# Designing a minibinder for ribosomal protein L29

How can a small protein hold a greasy loop flanked by charged side chains? This site on bacterial 50S ribosomal protein L29 presents hydrophobic groups, exposed backbone and several arginines, each with different chemical demands. All structures and binding outcomes here are computed predictions, and none has been measured.

Target sequence: MSRFIGGSAGAMAREIAEGFIIVTQNTLRRFTPEELRQLQFEIDKLLTALRAEQSPTDDPLTVQKRNRKISRLTQVTQIVQTLLQQRRG

Starting binder: SSRDELEQLLRGLLEDIVRVFEESGVTPVDVDVEALVERAIRIRNRRRARNIIEFQYDQVLEDGDIDEQARRTLDARYEAFEKALAAAQ

Predicted structure:
């Protein structure tokens, strides 16, 4: 059974980027190390795509929205890495 | 309007959830409250709209470190949100 919000790790990563869910360390605490690695993989894919979309001609609102998505994904990455370190799994 | 009232209640609930986490020493990842409010209001399926918010509320309840006053405040706000959602048909 998937524990991922949205039904898959990819769906959950997209929900995080859009700011549609509140995520804390408690949210991810019940995830297994494998689930955390799956989520991290999908987050890394989104981060790569978001950074590749950057253009000097982007309007300020577009830049702001993209930067918020990157920030949310980076914050969740920090939580995932902390949890994986704590579990050594 | 009733839509404006639902937006205010939902925003207040989400902000209180974040505040309770922060008072518990847990910093949630940035959430786009406006986007989440818009998403929840646009969903015509009441159970689905409620489930999006209930998930966030349940995360706070699972923390176990919430003081009794904070819990009563959140419960009251959640009940107000539930009533407003039901009335917005």
């Amino acid at each position: 059974m998937s524990r991922f919000i949205g039904g898959s790790a990819g769906a959950m990563a997209r929900e995080i980027a859009e700011g549609f869910i509140i995520v804390t360390q408690n949210t991810l605490r019940r995830f297994t190390p494998e689930e955390l690695r799956q989520l991290q993989f999908e987050i890394d894919k989104l981060l790569t795509a978001l950074r590749a979309e950057q253009s000097p001609t982007d309007d300020p609102l577009t830049v702001q929205k993209r930067n918020r998505k990157i920030s949310r994904l980076t914050q969740v990455t920090q939580i995932v890495q902390t949890l994986l370190q704590q579990r050594r799994g | 309007s009733s839509r404006d009232e639902l937006e205010q209640l939902l925003r207040g609930l989400l902000e209180d959830i974040v505040r309770v986490f922060e008072e518990s020493g847990v910093t949630p990842v940035d959430v786009d409250v406006e986007a989440l409010v818009e998403r929840a209001i646009r969903i015509r399926n009441r159970r689905r709209a409620r489930n999006i918010i209930e998930f966030q509320y349940d995360q706070v309840l699972e923390d176990g470190d919430i003081d009794e006053q904070a819990r009563r405040t959140l419960d009251a706000r959640y009940e107000a949100f539930e009533k407003a959602l039901a009335a917005a048909q």

Each mutant is made from, and compared with, the best design so far. Residues belong to the binder unless identified as the target's.

## p.Asp32Thr and p.Gln56Phe

Q: What follows from threonine at loop position 32 and phenylalanine at position 56 in helix 3?

A: The mutant is predicted to bind much more weakly. Asp32 pairs with target Arg68 and bonds backbone to backbone with target Gly19, while Gln56 hydrogen-bonds to the backbone of target Ile22. Threonine lacks the charge and phenylalanine the polar group, but with no reliable pose, either explanation is tentative.

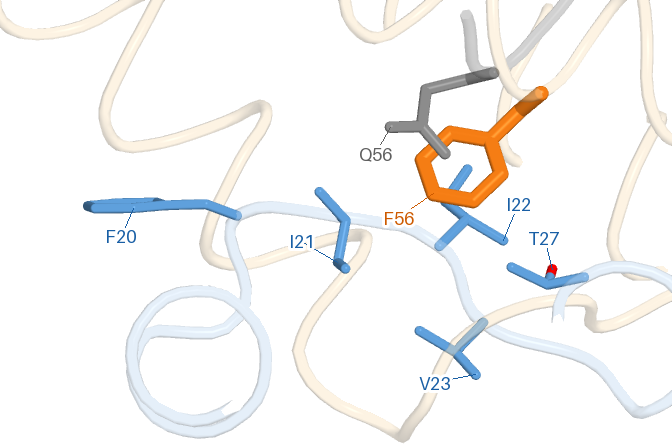
p.Gln56Phe, overlaid on the earlier pose near target Phe20, Ile21 and Ile22, with the old side chain gray, the new orange and target residues blue. Dashes in these pictures mark polar contacts in a single prediction; the text follows the consensus of the predictions, so the two can differ.

## p.Gln56His and p.Glu62Tyr

Q: How does helix 3 fare with histidine at 56 and tyrosine at 62?

A: The pair is predicted to be neutral and is not kept. Histidine preserves glutamine's packing against target Ile21 and Ile22 and its bond to the latter's backbone. Tyr62 gives up a salt bridge to target Arg30, suggesting that this bridge is dispensable.

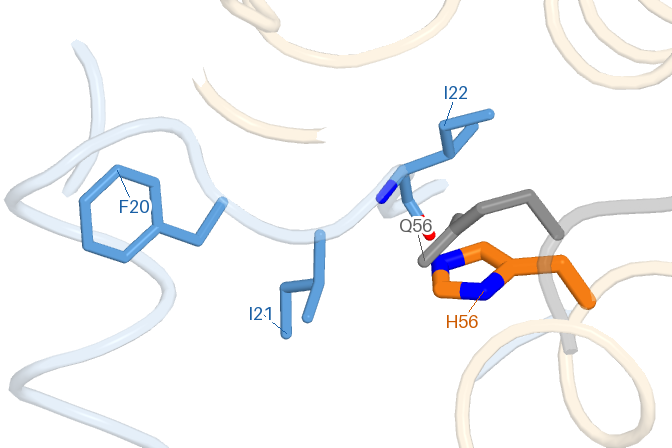
p.Gln56His beside target Phe20, Ile21 and Ile22.

## p.Asp30His and p.Gln56Ala

Q: What if loop residue 30 becomes histidine and Gln56 becomes alanine?

A: This mutant comes out far behind in the prediction and cannot be placed with confidence. Asp30 forms salt bridges with target Arg68 and Arg72, which a mostly neutral histidine is unlikely to replace. Alanine cannot supply Gln56's side-chain hydrogen bond, so either loss could matter.

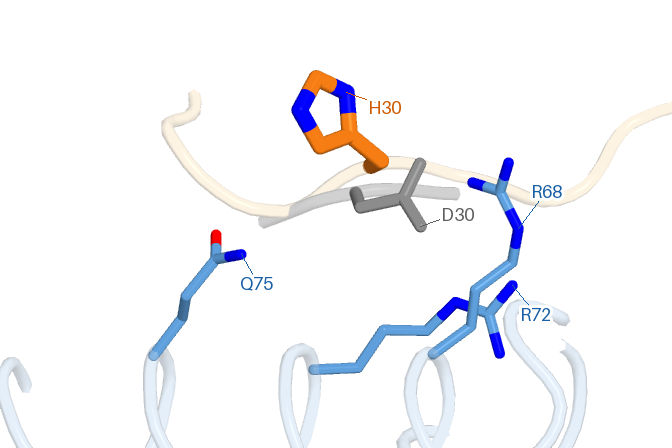
p.Asp30His with target Arg68, Arg72 and Gln75.

## p.Asp32Ile and p.Leu36Met

Q: What do isoleucine at loop position 32 and methionine at 36 in helix 2 do?

A: Binding is predicted to be weaker. Isoleucine removes the charge facing target Arg68, and methionine alters a side chain resting on target Phe20. No dependable pose emerges to show the new contacts.

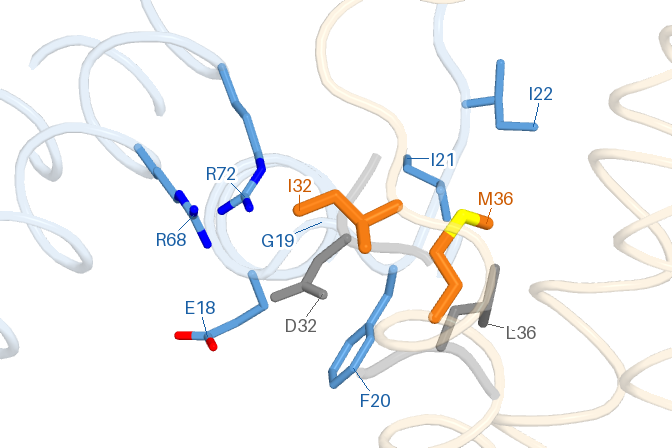
p.Asp32Ile and p.Leu36Met near target Gly19, Phe20 and Arg68.

## p.Val29Leu

Q: Does lengthening loop residue 29 to leucine matter?

A: Predicted binding is essentially unchanged, and valine stays. Both residues share a backbone hydrogen bond with target Val23 and nestle among target Val23, Arg72, Gln75 and Val76. The extra carbon seems to fit without adding anything.

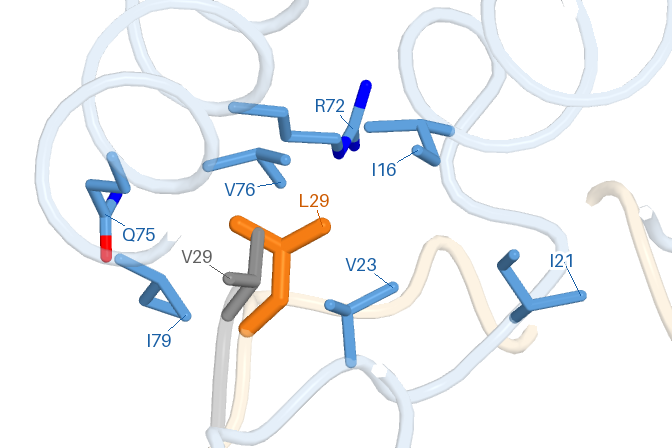
p.Val29Leu among target Val23, Arg72, Gln75 and Val76.

## p.Ala35Glu and p.Arg39Val

Q: What comes of glutamate at 35 and valine at 39 in helix 2?

A: The mutant draws level in the prediction and is set aside. Both new residues lean on target Phe20. Arg39's salt bridge to target Glu15 disappears, but Arg48 picks up that partner, perhaps compensating.

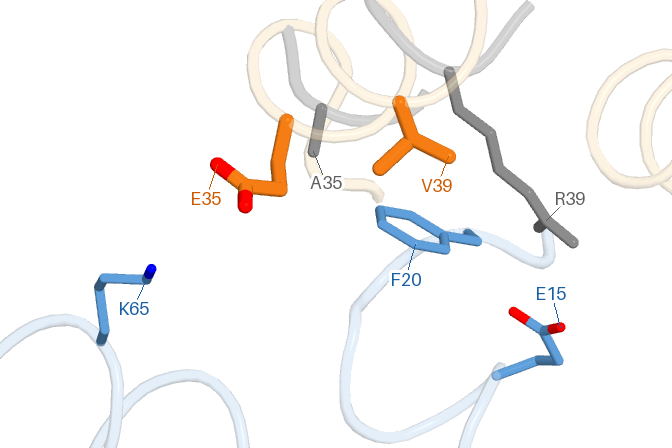
p.Ala35Glu and p.Arg39Val near target Glu15 and Phe20.

## p.Leu14Met and p.Val29Ala

Q: How do methionine at 14 in helix 1 and alanine at loop position 29 compare?

A: Together they are predicted to be deleterious, leaving the pose uncertain. Leu14 only grazes target Ile22, whereas Val29 is well surrounded by the target. Lost packing at 29 is plausible, although the mutations are not tested separately.

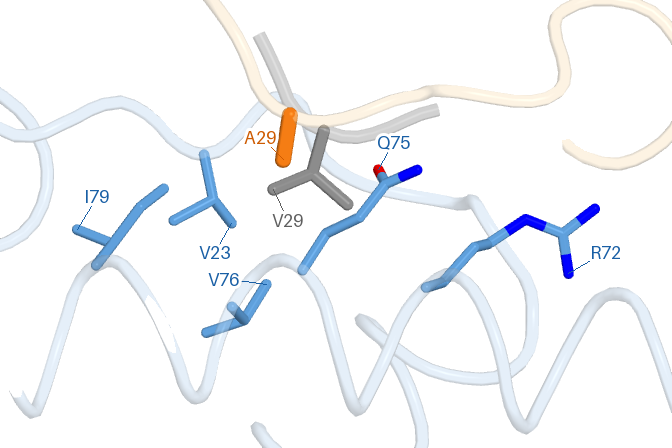
p.Val29Ala with target Val23, Arg72 and Val76.

## p.Gln56Asn and p.Asp63Asn

Q: What happens with asparagine at both 56 and 63 in helix 3?

A: The mutant is predicted to bind more tightly and becomes the best design so far. Asn56 retains glutamine's contacts and adds a hydrogen bond to the backbone of target Phe20, so the shorter amide may fit this loop better. Residue 63 skims target Asn26 before and after. Elsewhere, Ile52 and Phe55 gain packing, while Asp32 loses its bridge to target Arg68.

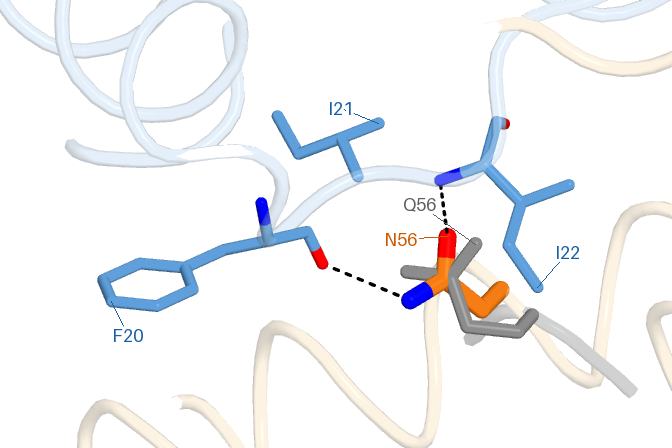
p.Gln56Asn beside target Phe20, Ile21 and Ile22.

## p.Ile52Met and p.Asn63Ser

Q: Do methionine at 52 and serine at 63, both in helix 3, make a difference?

A: Their predicted effect is neutral, and neither is retained. Ile52 lies against target Ile5 and Phe20, while Met52 finds no lasting partner, suggesting that this packing contributes little. Serine, like asparagine, hardly reaches target Asn26.

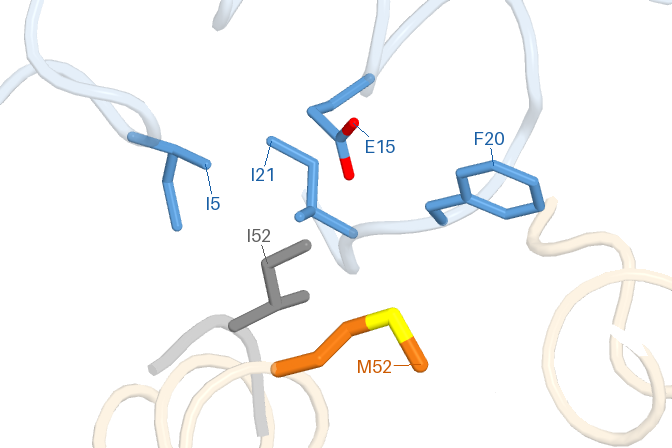
p.Ile52Met near target Ile5 and Phe20.

## p.Val31Phe

Q: What does an aromatic ring at loop position 31 do?

A: This mutant is predicted to bind far more tightly, and Phe31 is carried forward. Valine touches only target Ile22, whereas phenylalanine spans target Phe20, Ile21 and Ile22, probably burying more hydrophobic surface. Neighbouring Asp32 also gains salt bridges to target Arg68 and Arg72. These gains apparently outweigh some lost packing by Val18 and Ile52.

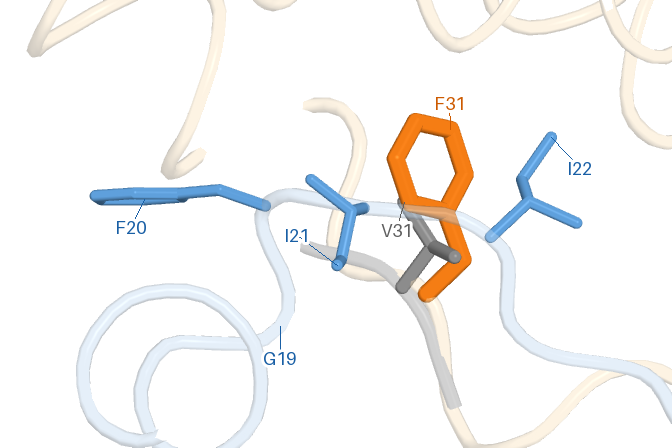
p.Val31Phe alongside target Gly19, Phe20, Ile21 and Ile22.

## p.Phe55Trp and p.Gln59Glu

Q: How does helix 3 respond to tryptophan at 55 and glutamate at 59?

A: The pair comes out ahead in the prediction, and both are kept. Trp55 preserves packing with target Ile5, Ile21 and Thr27, reaches target Met12, and hydrogen-bonds to the backbone of target Ile22, presumably through its ring NH. Glu59 surrenders glutamine's bond to that backbone, keeps one to target Thr27 and adds a salt bridge to target Arg30. Arg39 and Glu62 lose their bridges. Neither mutation can be credited alone.

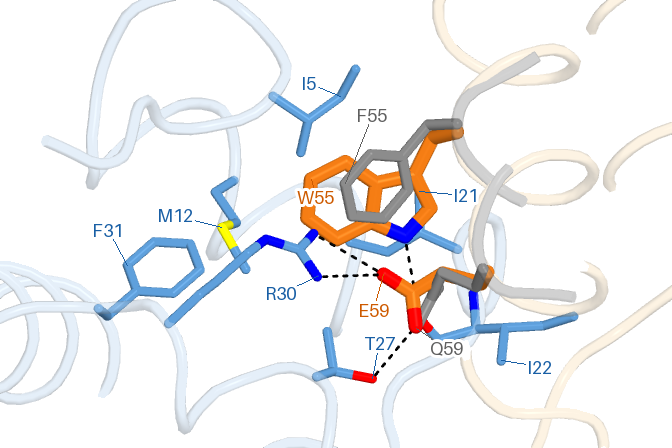
p.Phe55Trp and p.Gln59Glu with target Met12, Ile22, Thr27 and Arg30.

## p.Ile17Leu and p.Asn63Gln

Q: What about leucine at 17 in helix 1 with glutamine at 63 in helix 3?

A: Weaker binding is predicted. Residue 17 remains peripheral, and Gln63 gains a hydrogen bond to target Asn26. However, Trp55 loses its bond to target Ile22 and Glu59 its bond to target Thr27, which may be a poor exchange.

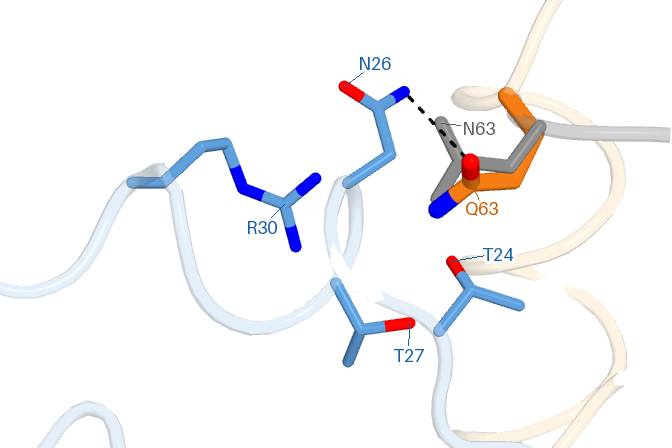
p.Asn63Gln near target Asn26, Thr27 and Arg30.

## p.Glu59Met and p.Glu62Pro

Q: What if these helix 3 glutamates become methionine and proline?

A: The combination is predicted to be strongly deleterious. Met59 touches target Thr27 and Arg30 without glutamate's hydrogen bond or salt bridge. Pro62 has no stable partner and may distort the helix. Trp55 also loses its bond to the target backbone.

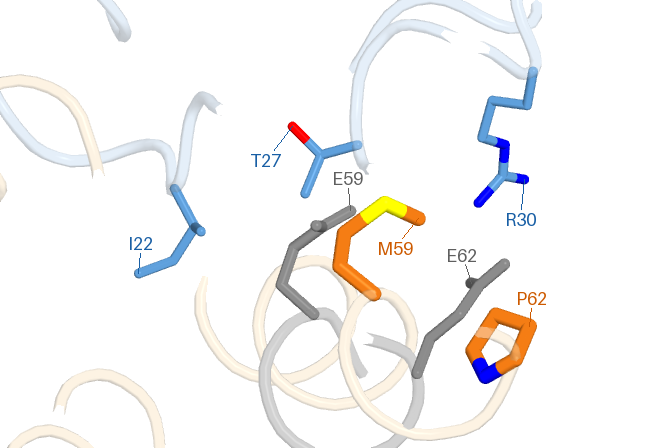
p.Glu59Met and p.Glu62Pro with target Ile22, Thr27 and Arg30.

## p.Phe31Trp and p.Arg48Ala

Q: What results from tryptophan at loop position 31 and alanine at 48 in helix 3?

A: The prediction hardly moves, so neither is adopted. Trp31 covers target Gly19 and Ile22, leaving target Phe20 and Ile21. Alanine drops the salt bridge to target Glu15, but Arg39 resumes it, again suggesting that these binder arginines can substitute for each other.

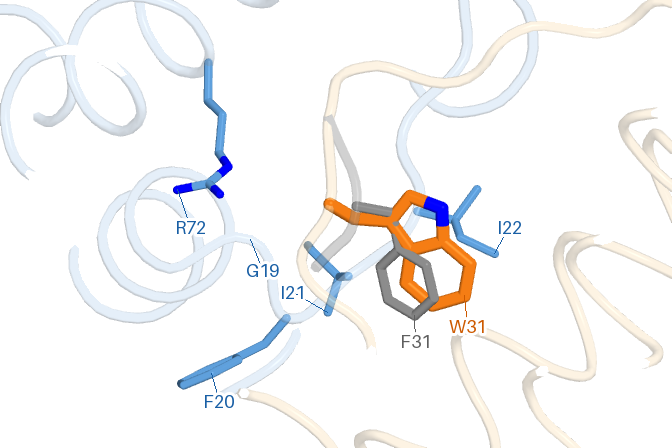
p.Phe31Trp beside target Gly19, Phe20, Ile21 and Ile22.

## p.Phe31Val and p.Glu59Asp

Q: How does valine at 31 combine with aspartate at 59?

A: The mutant is predicted to bind far more weakly. Val31 reaches only target Ile22, undoing the earlier gain. The shorter Asp59 still bonds to target Thr27 but misses target Arg30 and Ile22, which may add to the cost.

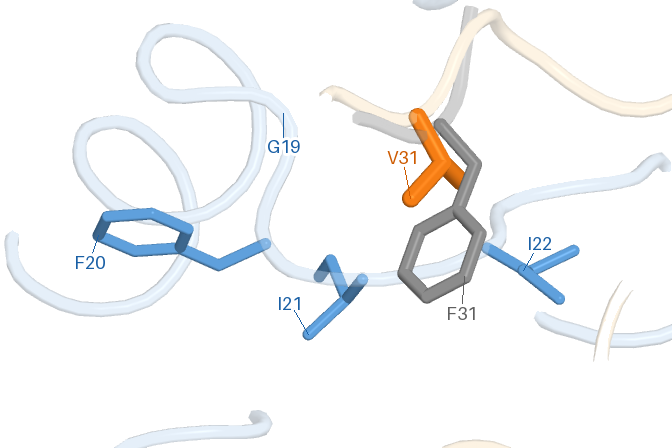
p.Phe31Val beside target Phe20, Ile21 and Ile22.

## p.Asn63Glu and p.Thr73Glu

Q: What is the effect of glutamates at 63 in helix 3 and 73 in helix 4?

A: They come out behind in the prediction. Glu63 adds a hydrogen bond to target Asn26 and a salt bridge to target Arg30, while residue 73 has no persistent target contact in either form. The contacts do not explain this result.

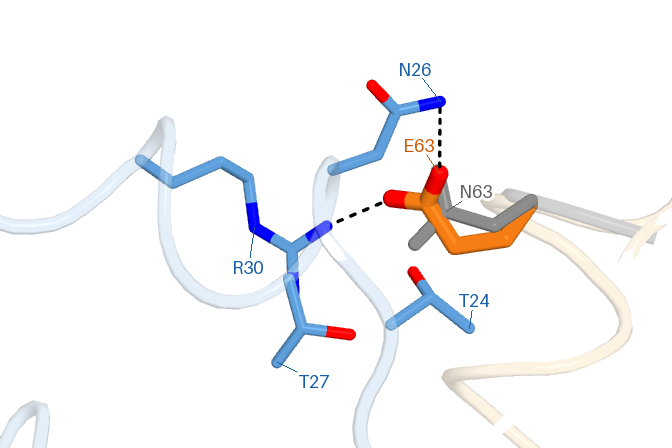
p.Asn63Glu near target Asn26 and Arg30.

## p.Val26Tyr and p.Glu59Gln

Q: Where do tyrosine at loop position 26 and glutamine at 59 leave the design?

A: It is predicted to bind more weakly. Tyr26 keeps valine's contact with target Thr24 and extends to target Asn26. Gln59 merely rests on target Thr27, without the salt bridge or hydrogen bond, and Trp55's bond to the target backbone disappears. Those polar losses may outweigh the added packing.

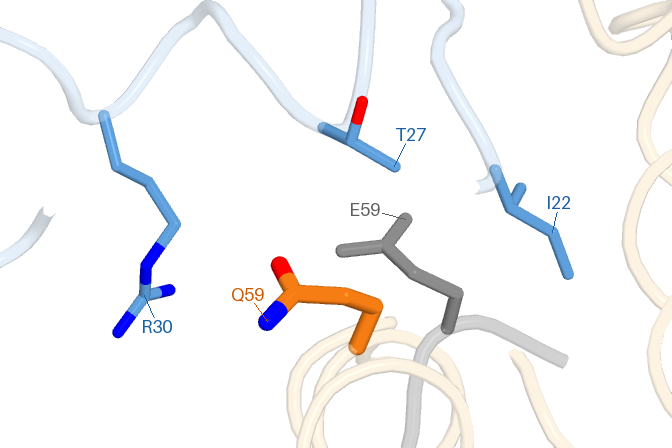
p.Glu59Gln with target Ile22, Thr27 and Arg30.

## p.Pro28Ile and p.Glu62Arg

Q: What follows from isoleucine at loop position 28 and arginine at 62 in helix 3?

A: The pair is predicted to be beneficial, and both are kept. Proline touches target Ile22 and Thr24; isoleucine touches only the former, while Phe21 regains the latter. Arg62 brings a like charge near target Arg30, which Glu62 scarcely contacted. These contacts offer no clear explanation, though replacing proline might let the loop settle differently.

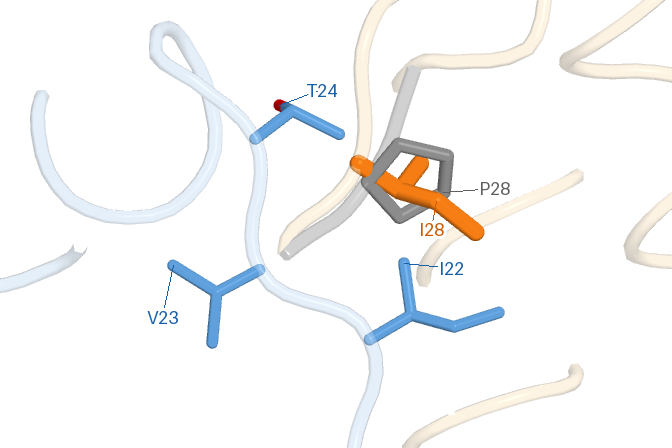
p.Pro28Ile alongside target Ile22, Val23 and Thr24.

## p.Asp30Leu

Q: What happens when loop residue 30 becomes leucine?

A: The mutant falls behind in the prediction. The backbone hydrogen bond to target Arg72 survives, but packing on that residue and the salt bridges to target Arg68 and Arg72 vanish. This single mutation suggests that the carboxylate matters.

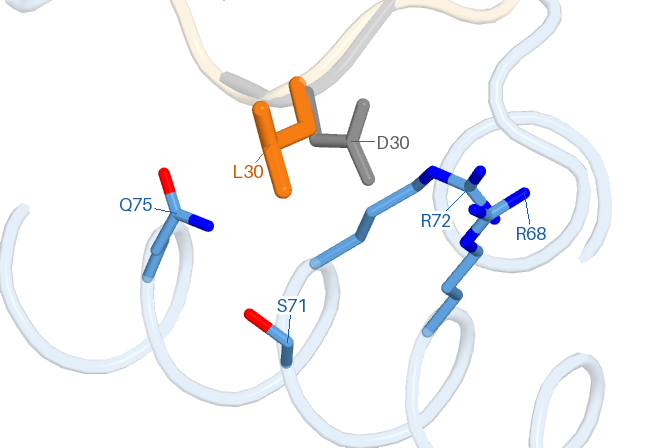
p.Asp30Leu with target Arg68 and Arg72.

## The resulting design

The best design overall carries p.Pro28Ile, p.Val31Phe, p.Phe55Trp, p.Gln56Asn, p.Gln59Glu, p.Glu62Arg and p.Asp63Asn. It is predicted to bind far more tightly than the starting binder.

Final sequence: SSRDELEQLLRGLLEDIVRVFEESGVTIVDFDVEALVERAIRIRNRRRARNIIEWNYDEVLRNGDIDEQARRTLDARYEAFEKALAAAQ

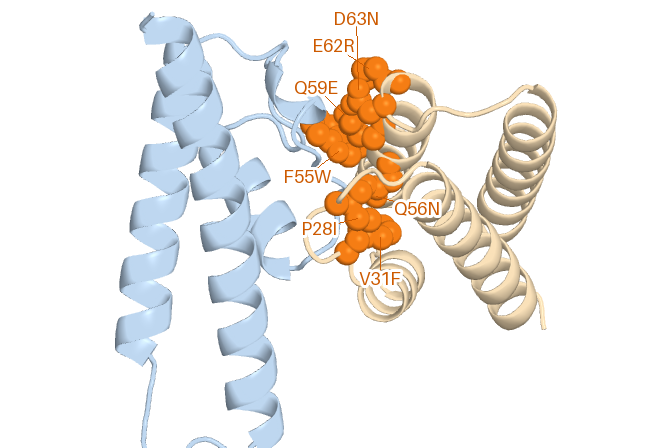
The final complex, with the target pale blue, the binder pale orange and side chains that differ from the start as orange spheres.

## What this target wants

The predictions favor gripping the target's Gly19 to Val23 stretch through both packing and backbone hydrogen bonds. In the binder's loop, that means valine or leucine at 29 and an aromatic ring at 31, where phenylalanine gives the clearest isolated gain. Aspartates at 30 and 32 complement target Arg68 and Arg72, with firmer evidence for Asp30.

In helix 3, the predictions favor Trp55 and Asn56, which both pack against the target loop and bond to its backbone, and Glu59, which has the length and charge to reach target Arg30. These preferences rest on paired mutations.

The predictions argue against removing the loop's acids, shrinking residues 29 or 31, placing a nonpolar residue at 56, replacing Glu59 or disturbing Trp55's hydrogen bond. Extra contacts at positions 26 and 63 are no guarantee of tighter predicted binding.